# An antibody against the SUEL-type lectin domain of Arabidopsis thaliana beta-galactosidase 13

Target domain: DDVHLTANLKCSGTKKISAVEFASFGNPNGTCGNFTLGSCNAPVSKKVVEKYCLGKAECVIPVNKSTFEQDKKDSCPKVEKKLAVQVKCG

Starting antibody Fv: VH: QVQLVQSGAEVKKPGASVKVSCKASGYTFIFYFIHWVRQAPGQGLEWMGRIYPADGDTKYAPRLQDRVTMTRDTSTSTVYMELSSLRSEDTAVYYCARELLFKGGLDYWGQGTTVTVSS VL: DVVMTQSPLSLPVTLGQPASISCKSSQSLLLYENLYLLNWFQQRPGQSPRRLIYEASNRASGVPDRFSGSGSGTDFTLKISRVEAEDVGVYYCMQNLQEPYTFGQGTRLEIK

Computed backbone of the complex, before any changes:
Amino acid sequence: DDVHLTANLKCSGTKKISAVEFASFGNPNGTCGNFTLGSCNAPVSKKVVEKYCLGKAECVIPVNKSTFEQDKKDSCPKVEKKLAVQVKCG
Amino acid sequence: QVQLVQSGAEVKKPGASVKVSCKASGYTFIFYFIHWVRQAPGQGLEWMGRIYPADGDTKYAPRLQDRVTMTRDTSTSTVYMELSSLRSEDTAVYYCARELLFKGGLDYWGQGTTVTVSS
Amino acid sequence: DVVMTQSPLSLPVTLGQPASISCKSSQSLLLYENLYLLNWFQQRPGQSPRRLIYEASNRASGVPDRFSGSGSGTDFTLKISRVEAEDVGVYYCMQNLQEPYTFGQGTRLEIK
Repeated sequence: DDVHLTANLKCSGTKKISAVEFASFGNPNGTCGNFTLGSCNAPVSKKVVEKYCLGKAECVIPVNKSTFEQDKKDSCPKVEKKLAVQVKCG
Repeated sequence: QVQLVQSGAEVKKPGASVKVSCKASGYTFIFYFIHWVRQAPGQGLEWMGRIYPADGDTKYAPRLQDRVTMTRDTSTSTVYMELSSLRSEDTAVYYCARELLFKGGLDYWGQGTTVTVSS
Repeated sequence: DVVMTQSPLSLPVTLGQPASISCKSSQSLLLYENLYLLNWFQQRPGQSPRRLIYEASNRASGVPDRFSGSGSGTDFTLKISRVEAEDVGVYYCMQNLQEPYTFGQGTRLEIK
């Protein structure tokens, strides 16, 4: 099955993404404004999101293992992975 | 199988522009950055810039930023690189190459497009 | 800009003997913990570059195991344990930690 999941982030008006406040690929908890890490977190999650998004008015982040996990280093293979991201616009 | 197929060789005069295409297949086009790298005869590799097809975002090498433009057409999975105000030192083979951000650099390369600039 | 410096620039090698190419960066290529964004490419005569090694030490799919990469921080090495005739070409290191991506000058490997 061809899965093309993305996270699309956009700042209102003329603002740009000035910071990534939270990013976790794995099993994060909570909802917007109240995200916390779960037991599973790809260690580079924040740096990956920063490279896709910092300084942009909008960004498109692929949501998949290839993007966030280093080759063959999935420490939680039985966990269904998702991405939670919170950014600051400025 | 991943392929990047580039347009054919070009001969141009100084002052002209060239537009080289790079058609991608075998993978999810919008998820991968496409970079352009050129190589003058007998010389090393020079990074020219890149485009992220999902949103069209571009970054160019400072030496070239006034003369290079990269665009994409997601409906044909094709990236274009246009270099204007050509000079003889722009004679080179131009390559496109893809990257999944941070993941192994430029993993697949096009076959190259020779651009010759002569008076 | 991160400057990438290769040595030697010319490397004549007898068939079957080992070869070693050094690449030094002007700043650390560390992304996270022990993950270094340093890549090695091979360009055979008349061909496009081909990825050999990524993340400093991971061999790309289809690359013979006689090729290995090592190093950390700013100092990296590509080794070929037994040079074969098909290995003739130019080898480049490249960093993809920050834009502009930068390449070493290239090392021309020849059979003497």

The site on the target includes a helix bearing Lys47, Val48, Lys51 and Tyr52, a strand bearing Val60 and Pro62, and a helix and loop running from Lys65 to Asp71. Antibody residues carry H: for the heavy chain or L: for the light, and target residues have no prefix. Numbering is sequential along each chain.

Nothing here is measured in a laboratory, since both structures and outcomes are computed. Each round makes one substitution in the working design, the best version so far.

## CDR-H3 and the target's helices

Problem 1. Does the H:Phe102 to Trp variant lose affinity for the target?

Solution. No, it is predicted to gain a little, and it becomes the working design. The phenyl ring lies against Val48 and Lys51. The larger indole also reaches Lys47, and L:Glu99 gains a salt bridge to Lys51. Lysines have long hydrocarbon stems, so a broader ring plausibly covers more nonpolar surface on this helix.

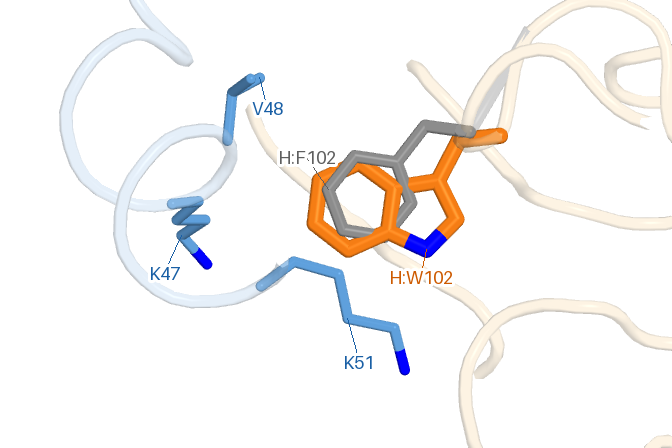
H:Phe102 to Trp beside Lys47, Val48 and Lys51, with the old side chain gray, the new one orange and target residues blue. The close-ups each come from a single predicted structure, whose polar contacts are dashed; some don't hold up in repeat predictions, and the text doesn't count them.

Problem 2. Would H:Lys103 to Phe help or hurt the interaction?

Solution. Neither, really, in the prediction, so lysine stays. Its hydrogen bond to the Glu69 backbone gives way to contacts with Val44, Gln70 and Lys72, plus a bond from the antibody backbone to Gln70. The antibody also shifts on the target, apparently exchanging one comparable fit for another.

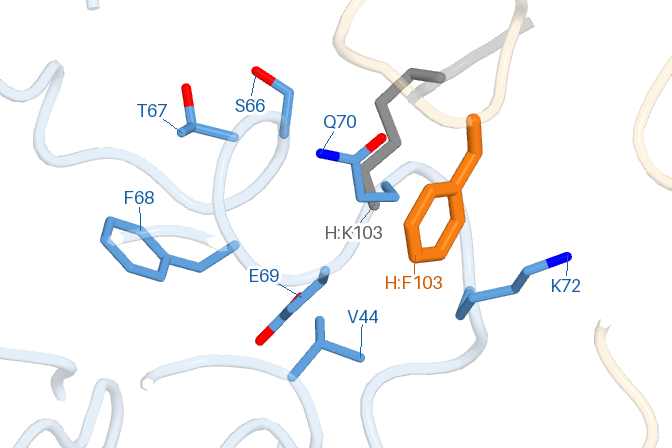
H:Lys103 to Phe near Val44, Ser66, Glu69 and Gln70.

Problem 3. Is H:Leu100 to His likely to hurt the interaction?

Solution. No, predicted binding stays about the same, and leucine is kept. Histidine touches Ser66 as leucine does and adds a hydrogen bond to Thr67. The light chain, however, loses polar links to Lys47 and Lys51, which may cancel the gain.

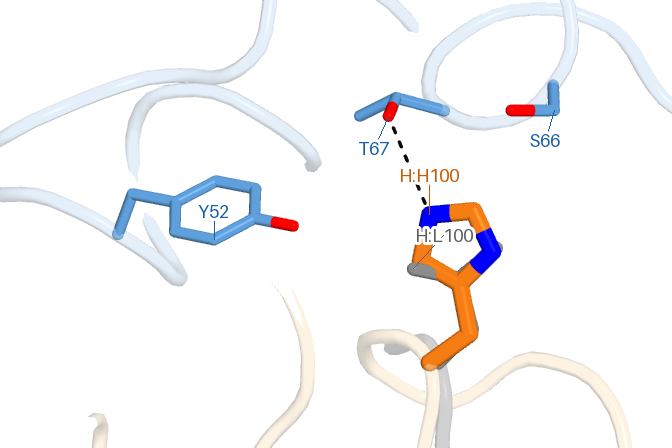
H:Leu100 to His beside Tyr52, Ser66 and Thr67.

## The loops surrounding CDR-H3

Problem 4. With H:Phe33 to Val, would the antibody hold the target more firmly?

Solution. No, it is modelled to hold about as firmly as before, and phenylalanine remains. This CDR-H1 ring rests on the target's Tyr52, whereas the shorter valine makes no lasting contact. The ring contact seems dispensable in this design.

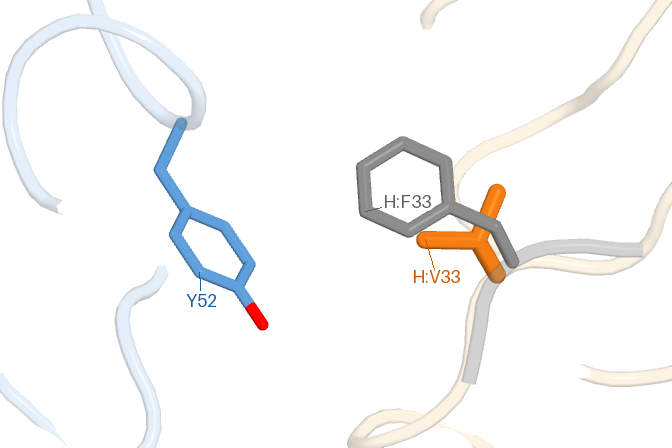
H:Phe33 to Val opposite the target's Tyr52.

Problem 5. Does L:Tyr32 to Trp undermine what the working design does well?

Solution. No, it keeps pace in the prediction, though it is not adopted. Either ring in CDR-L1 covers Pro43 and Val44, a nonpolar patch suited to a flat side chain. Tryptophan also reaches Lys47, but the salt bridge from L:Glu99 to Lys51 disappears.

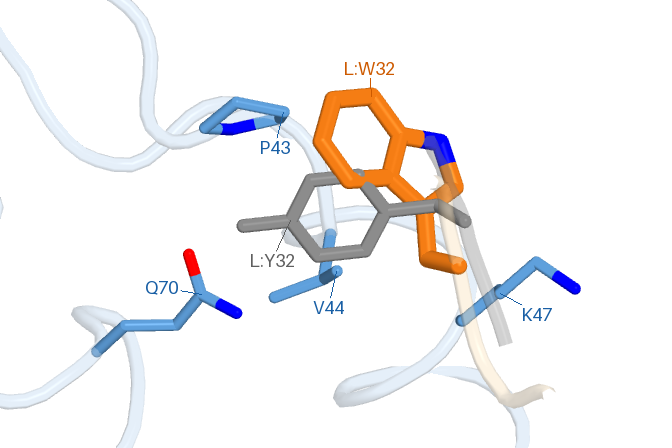
L:Tyr32 to Trp beside Pro43, Val44 and Lys47.

Problem 6. Does the H:Tyr52 to Ile variant lose affinity?

Solution. No, computed affinity is preserved, and the working design is unchanged. In CDR-H2, isoleucine still touches the target's Tyr52 but gives up the tyrosine's hydrogen bond to the Val60 backbone. New contacts elsewhere, including H:Phe33 with Lys51, may compensate.

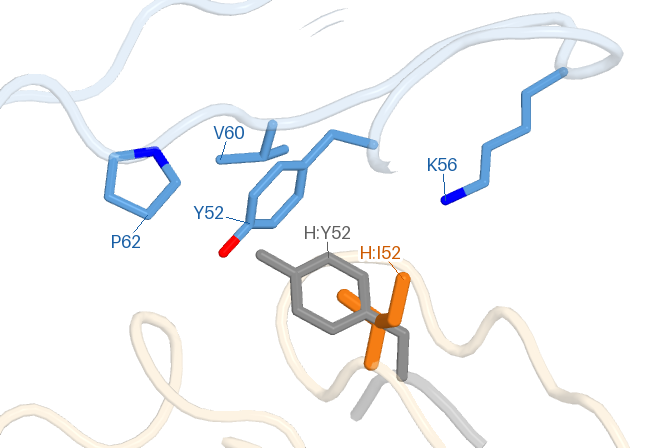
H:Tyr52 to Ile among the target's Tyr52, Lys56, Val60 and Pro62.

Problem 7. Would H:Asp57 to Tyr help or hurt?

Solution. It would probably hurt, according to the prediction, so aspartate stays. This CDR-H2 carboxylate forms a salt bridge with Lys56. Tyrosine leans on Lys56 and Glu58 and hydrogen-bonds to the Ala57 backbone, but it is uncharged, and those contacts may not repay the lost charge pair.

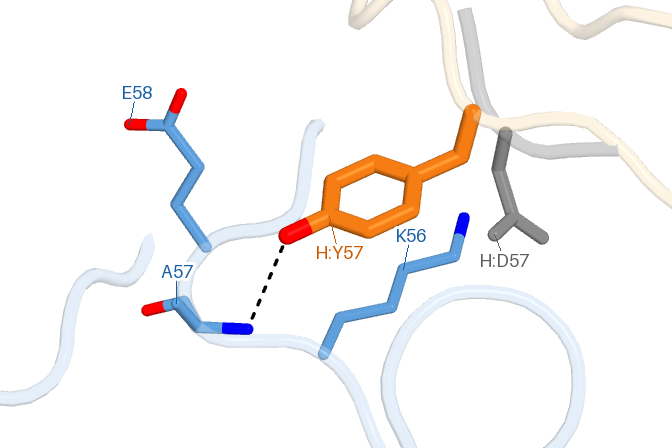
H:Asp57 to Tyr beside Lys56, Ala57 and Glu58.

## The Lys51 helix and its neighbours

Problem 8. Is H:Leu101 to Gly likely to hurt the interaction?

Solution. No, it is actually predicted to help, and glycine joins the working design. Leucine in CDR-H3 presses against Val48, Lys51 and Tyr52. Without that side chain, the backbone hydrogen-bonds to Tyr52, while H:Phe33 reaches Lys51, H:Tyr52 reaches Val60 and H:Leu100 reaches Thr67. Some contact with Lys47 goes, but removing bulk seems to let the surrounding residues settle against the target.

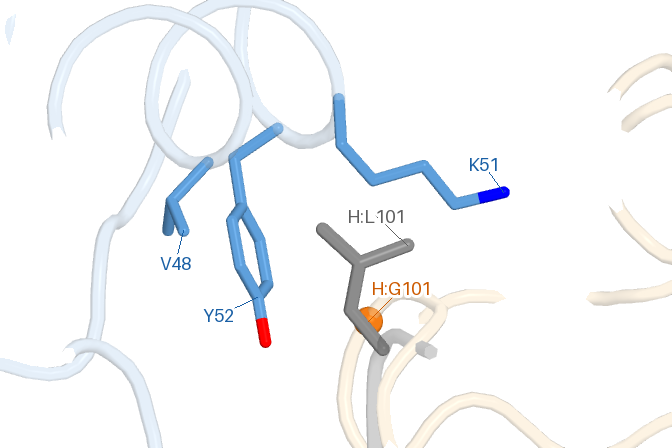
H:Leu101 to Gly facing Val48, Lys51 and Tyr52.

Problem 9. Given H:Ala54 to Val, would the antibody hold on more firmly?

Solution. No, the modelled hold is less firm, and alanine is retained. Both residues touch Val60 from CDR-H2, but with valine, H:Tyr52 loses Val60 and H:Trp102 loses Lys51. There may be room here for a methyl group and little more, so that a branched side chain displaces other contacts.

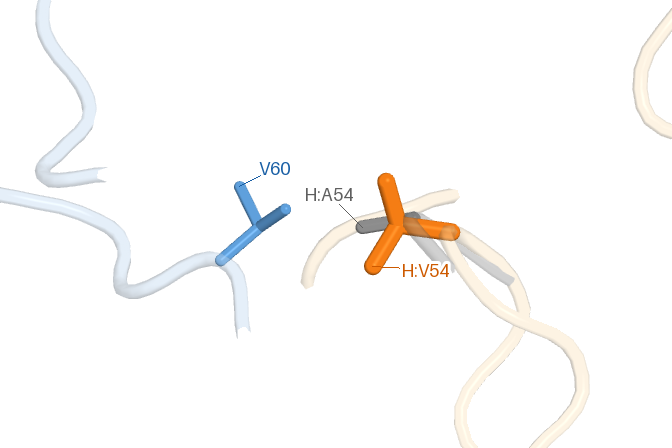
H:Ala54 to Val next to Val60.

Problem 10. Does H:Trp102 to Glu undermine the working design?

Solution. Yes, predicted binding is far weaker, so tryptophan stays. The indole here covers Val44, Val48 and Lys51. Glutamate still touches Val48 and Lys51 but forms no salt bridge of its own, despite the nearby lysines. The likely cost is replacing a broad nonpolar face with a charge that must shed water beside a valine.

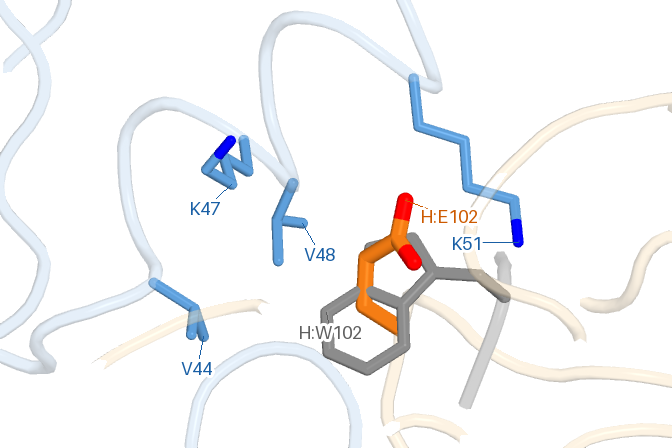
H:Trp102 to Glu beside Val44, Lys47, Val48 and Lys51.

Problem 11. Does the H:Lys103 to Tyr variant lose affinity?

Solution. Yes, affinity is predicted to fall, and lysine is kept. Its hydrogen bonds to the Ser66 and Glu69 backbones are traded for contact with Gln70, and L:Tyr54 loses its bond to Asp71. Phenylalanine is tolerated in round 2, so a ring alone cannot explain this. The hydroxyl or the changed loop, now carrying H:Gly101, may be responsible.

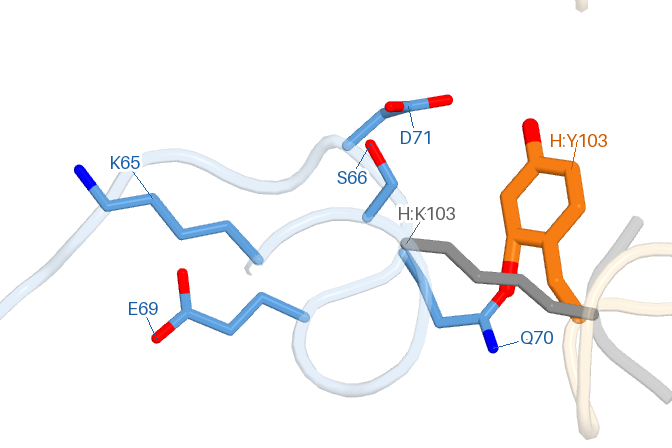
H:Lys103 to Tyr near Ser66, Glu69, Gln70 and Asp71.

Problem 12. Would L:Glu99 to Asp help or hurt?

Solution. Neither, as computed, and glutamate remains. The shorter acid in CDR-L3 loses the salt bridge to Lys51 and has no consistent target partner. Meanwhile H:Glu99, on the other chain, pairs with Lys51, suggesting that either acid can satisfy this charge.

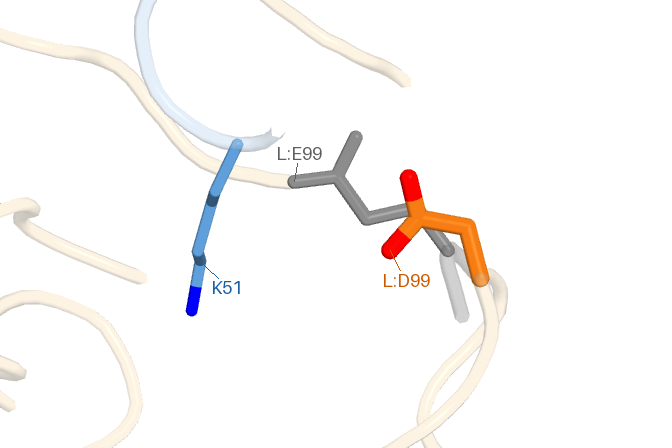
L:Glu99 to Asp near Lys51.

## The middle of CDR-H3

Problem 13. Is H:Leu100 to Ile likely to hurt the interaction?

Solution. No, it is expected to help, and isoleucine is carried forward. Both isomers touch Ser66 and Thr67, so the visible differences lie nearby. H:Gly101 gains a backbone hydrogen bond to Lys51, H:Trp102 leaves Val44 and bonds to the Lys47 backbone, and H:Glu99 replaces L:Glu99 in the salt bridge to Lys51. Branching closer to the backbone may hold the loop in a better shape.

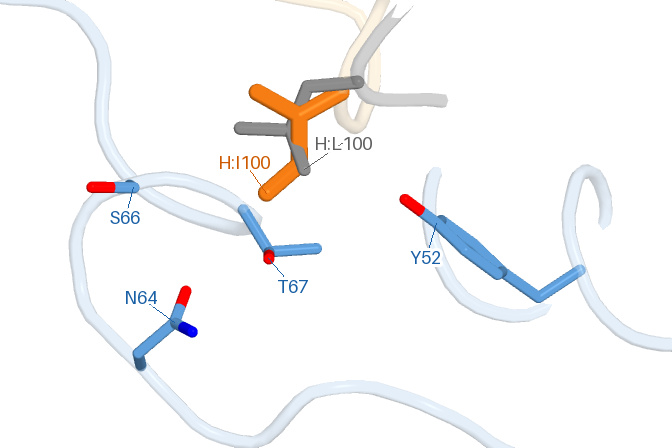
H:Leu100 to Ile among Tyr52, Asn64, Ser66 and Thr67.

Problem 14. With H:Ile100 to His, would the antibody grip more firmly?

Solution. No, the predicted grip is weaker, so isoleucine stays. Histidine keeps Ser66 and hydrogen-bonds to Thr67, but the snug contact with Thr67 goes, as does the H:Gly101 bond to Lys51. This agrees with round 3: histidine only matches leucine, which isoleucine surpasses. Shape appears to matter more here than an added polar group.

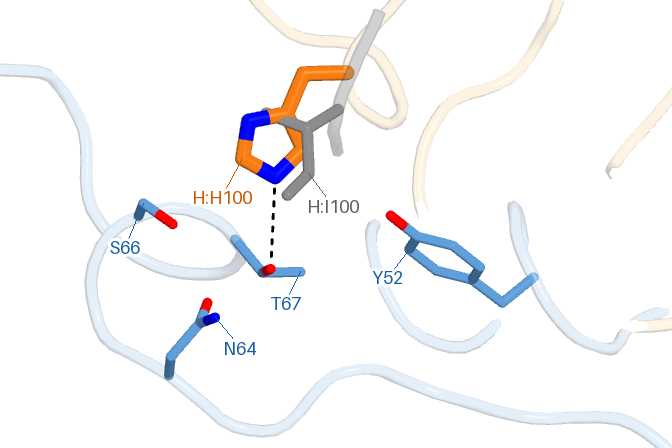
H:Ile100 to His among Tyr52, Asn64, Ser66 and Thr67.

Problem 15. Does H:Gly101 to Pro undermine what the working design does well?

Solution. No, its modelled binding keeps pace, though glycine is retained. Proline replaces the backbone hydrogen bonds to Lys51 and Tyr52 with close contact against the same residues. Glycine's flexibility therefore seems unnecessary, and what the two may share is compactness relative to leucine.

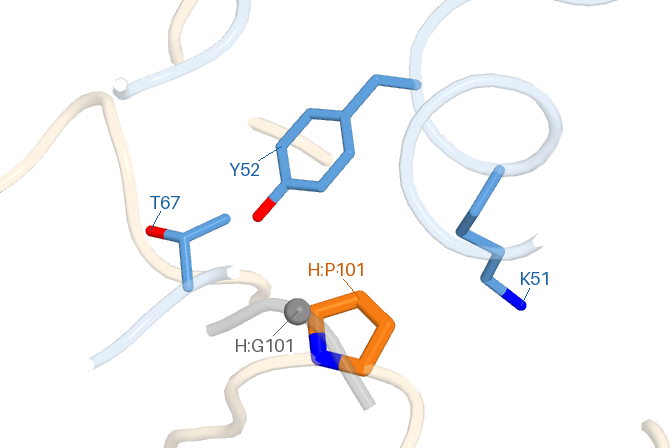
H:Gly101 to Pro beside Lys51, Tyr52 and Thr67.

Problem 16. Does the H:Trp102 to Tyr variant lose affinity?

Solution. No, predicted affinity holds, and tryptophan stays in place. Tyrosine lacks the hydrogen bond to the Lys47 backbone but still covers Lys47, Val48 and Lys51. Taken with the phenylalanine and glutamate results, this suggests that an aromatic face is the main requirement.

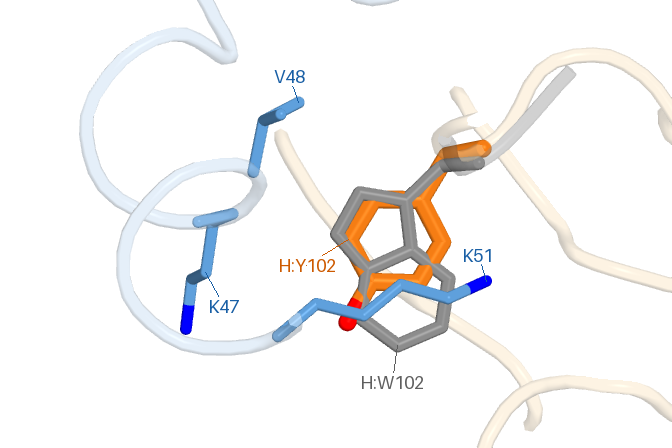
H:Trp102 to Tyr against Lys47, Val48 and Lys51.

## The CDR-H1 surface

Problem 17. Would H:Phe31 to Val help or hurt?

Solution. Neither, by the prediction, and phenylalanine is kept. The ring spans His4, Thr6 and Pro62, while valine touches Val3 and Pro62. New hydrogen bonds from H:Thr28 to Asp2 and Val3 may offset the losses here and in CDR-H3.

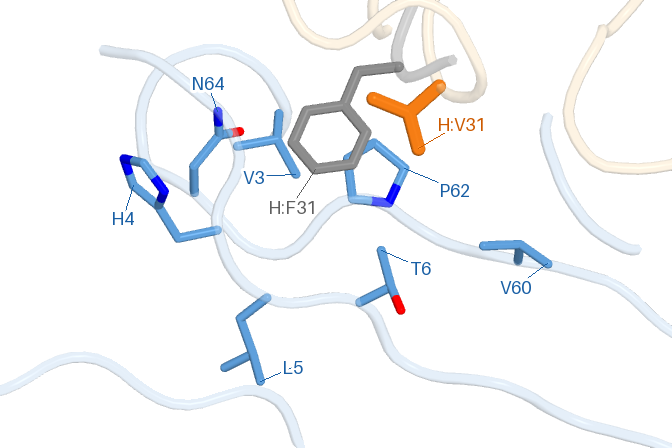
H:Phe31 to Val near Val3, His4, Thr6 and Pro62.

Problem 18. Is H:Phe33 to Tyr likely to hurt the interaction?

Solution. Yes, it is predicted to hurt, so phenylalanine remains. Tyrosine preserves the contacts with Lys51 and Tyr52 and adds a hydrogen bond to the Lys51 backbone. However, H:Lys103 lets go of Ser66 and H:Phe31 of Thr6. Since the smaller valine is tolerated in an earlier design, the cost may lie in making room for the hydroxyl.

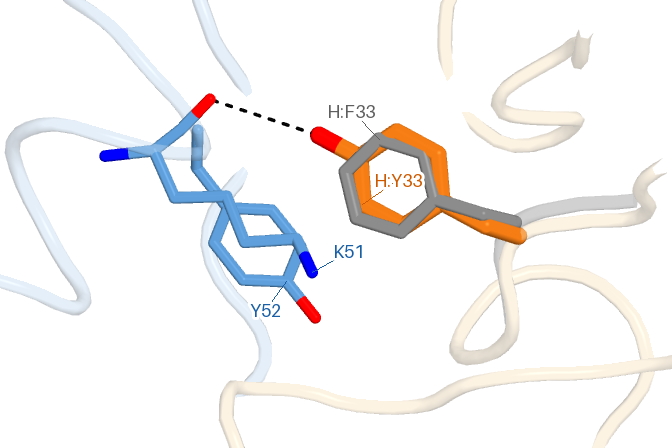
H:Phe33 to Tyr beside Lys51 and Tyr52.

## The whole interface

The best design combines H:Phe102 to Trp, H:Leu101 to Gly and H:Leu100 to Ile. It is predicted to bind far better than the starting antibody, and its interface is modelled with confidence.

Final design: VH: QVQLVQSGAEVKKPGASVKVSCKASGYTFIFYFIHWVRQAPGQGLEWMGRIYPADGDTKYAPRLQDRVTMTRDTSTSTVYMELSSLRSEDTAVYYCAREIGWKGGLDYWGQGTTVTVSS VL: DVVMTQSPLSLPVTLGQPASISCKSSQSLLLYENLYLLNWFQQRPGQSPRRLIYEASNRASGVPDRFSGSGSGTDFTLKISRVEAEDVGVYYCMQNLQEPYTFGQGTRLEIK

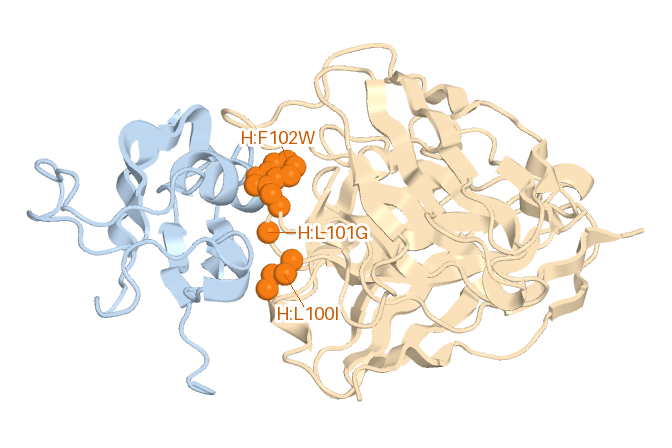
The final complex, with the target pale blue, the antibody pale orange and the side chains that differ from the start as orange spheres.

The predictions favor a CDR-H3 fitted closely to the target's helices. That means isoleucine at H:100 against Ser66 and Thr67, a compact glycine or proline at H:101 beside Lys51 and Tyr52, and tryptophan or tyrosine at H:102 across Lys47, Val48 and Lys51. Around this core, they favor keeping lysine at H:103 for the Ser66 to Asp71 stretch, alanine at H:54 against Val60, an acid within reach of Lys51, and probably aspartate at H:57 for Lys56. H:31, H:52 and L:32 each tolerate the nonpolar alternative tried.

They argue most strongly against glutamate at H:102, and also against valine at H:54, leucine at H:101, histidine in place of H:Ile100, and tyrosine at H:33 or H:103. Several of these poorer choices make a new hydrogen bond, so any added contact should be weighed against what the rest of the interface gives up.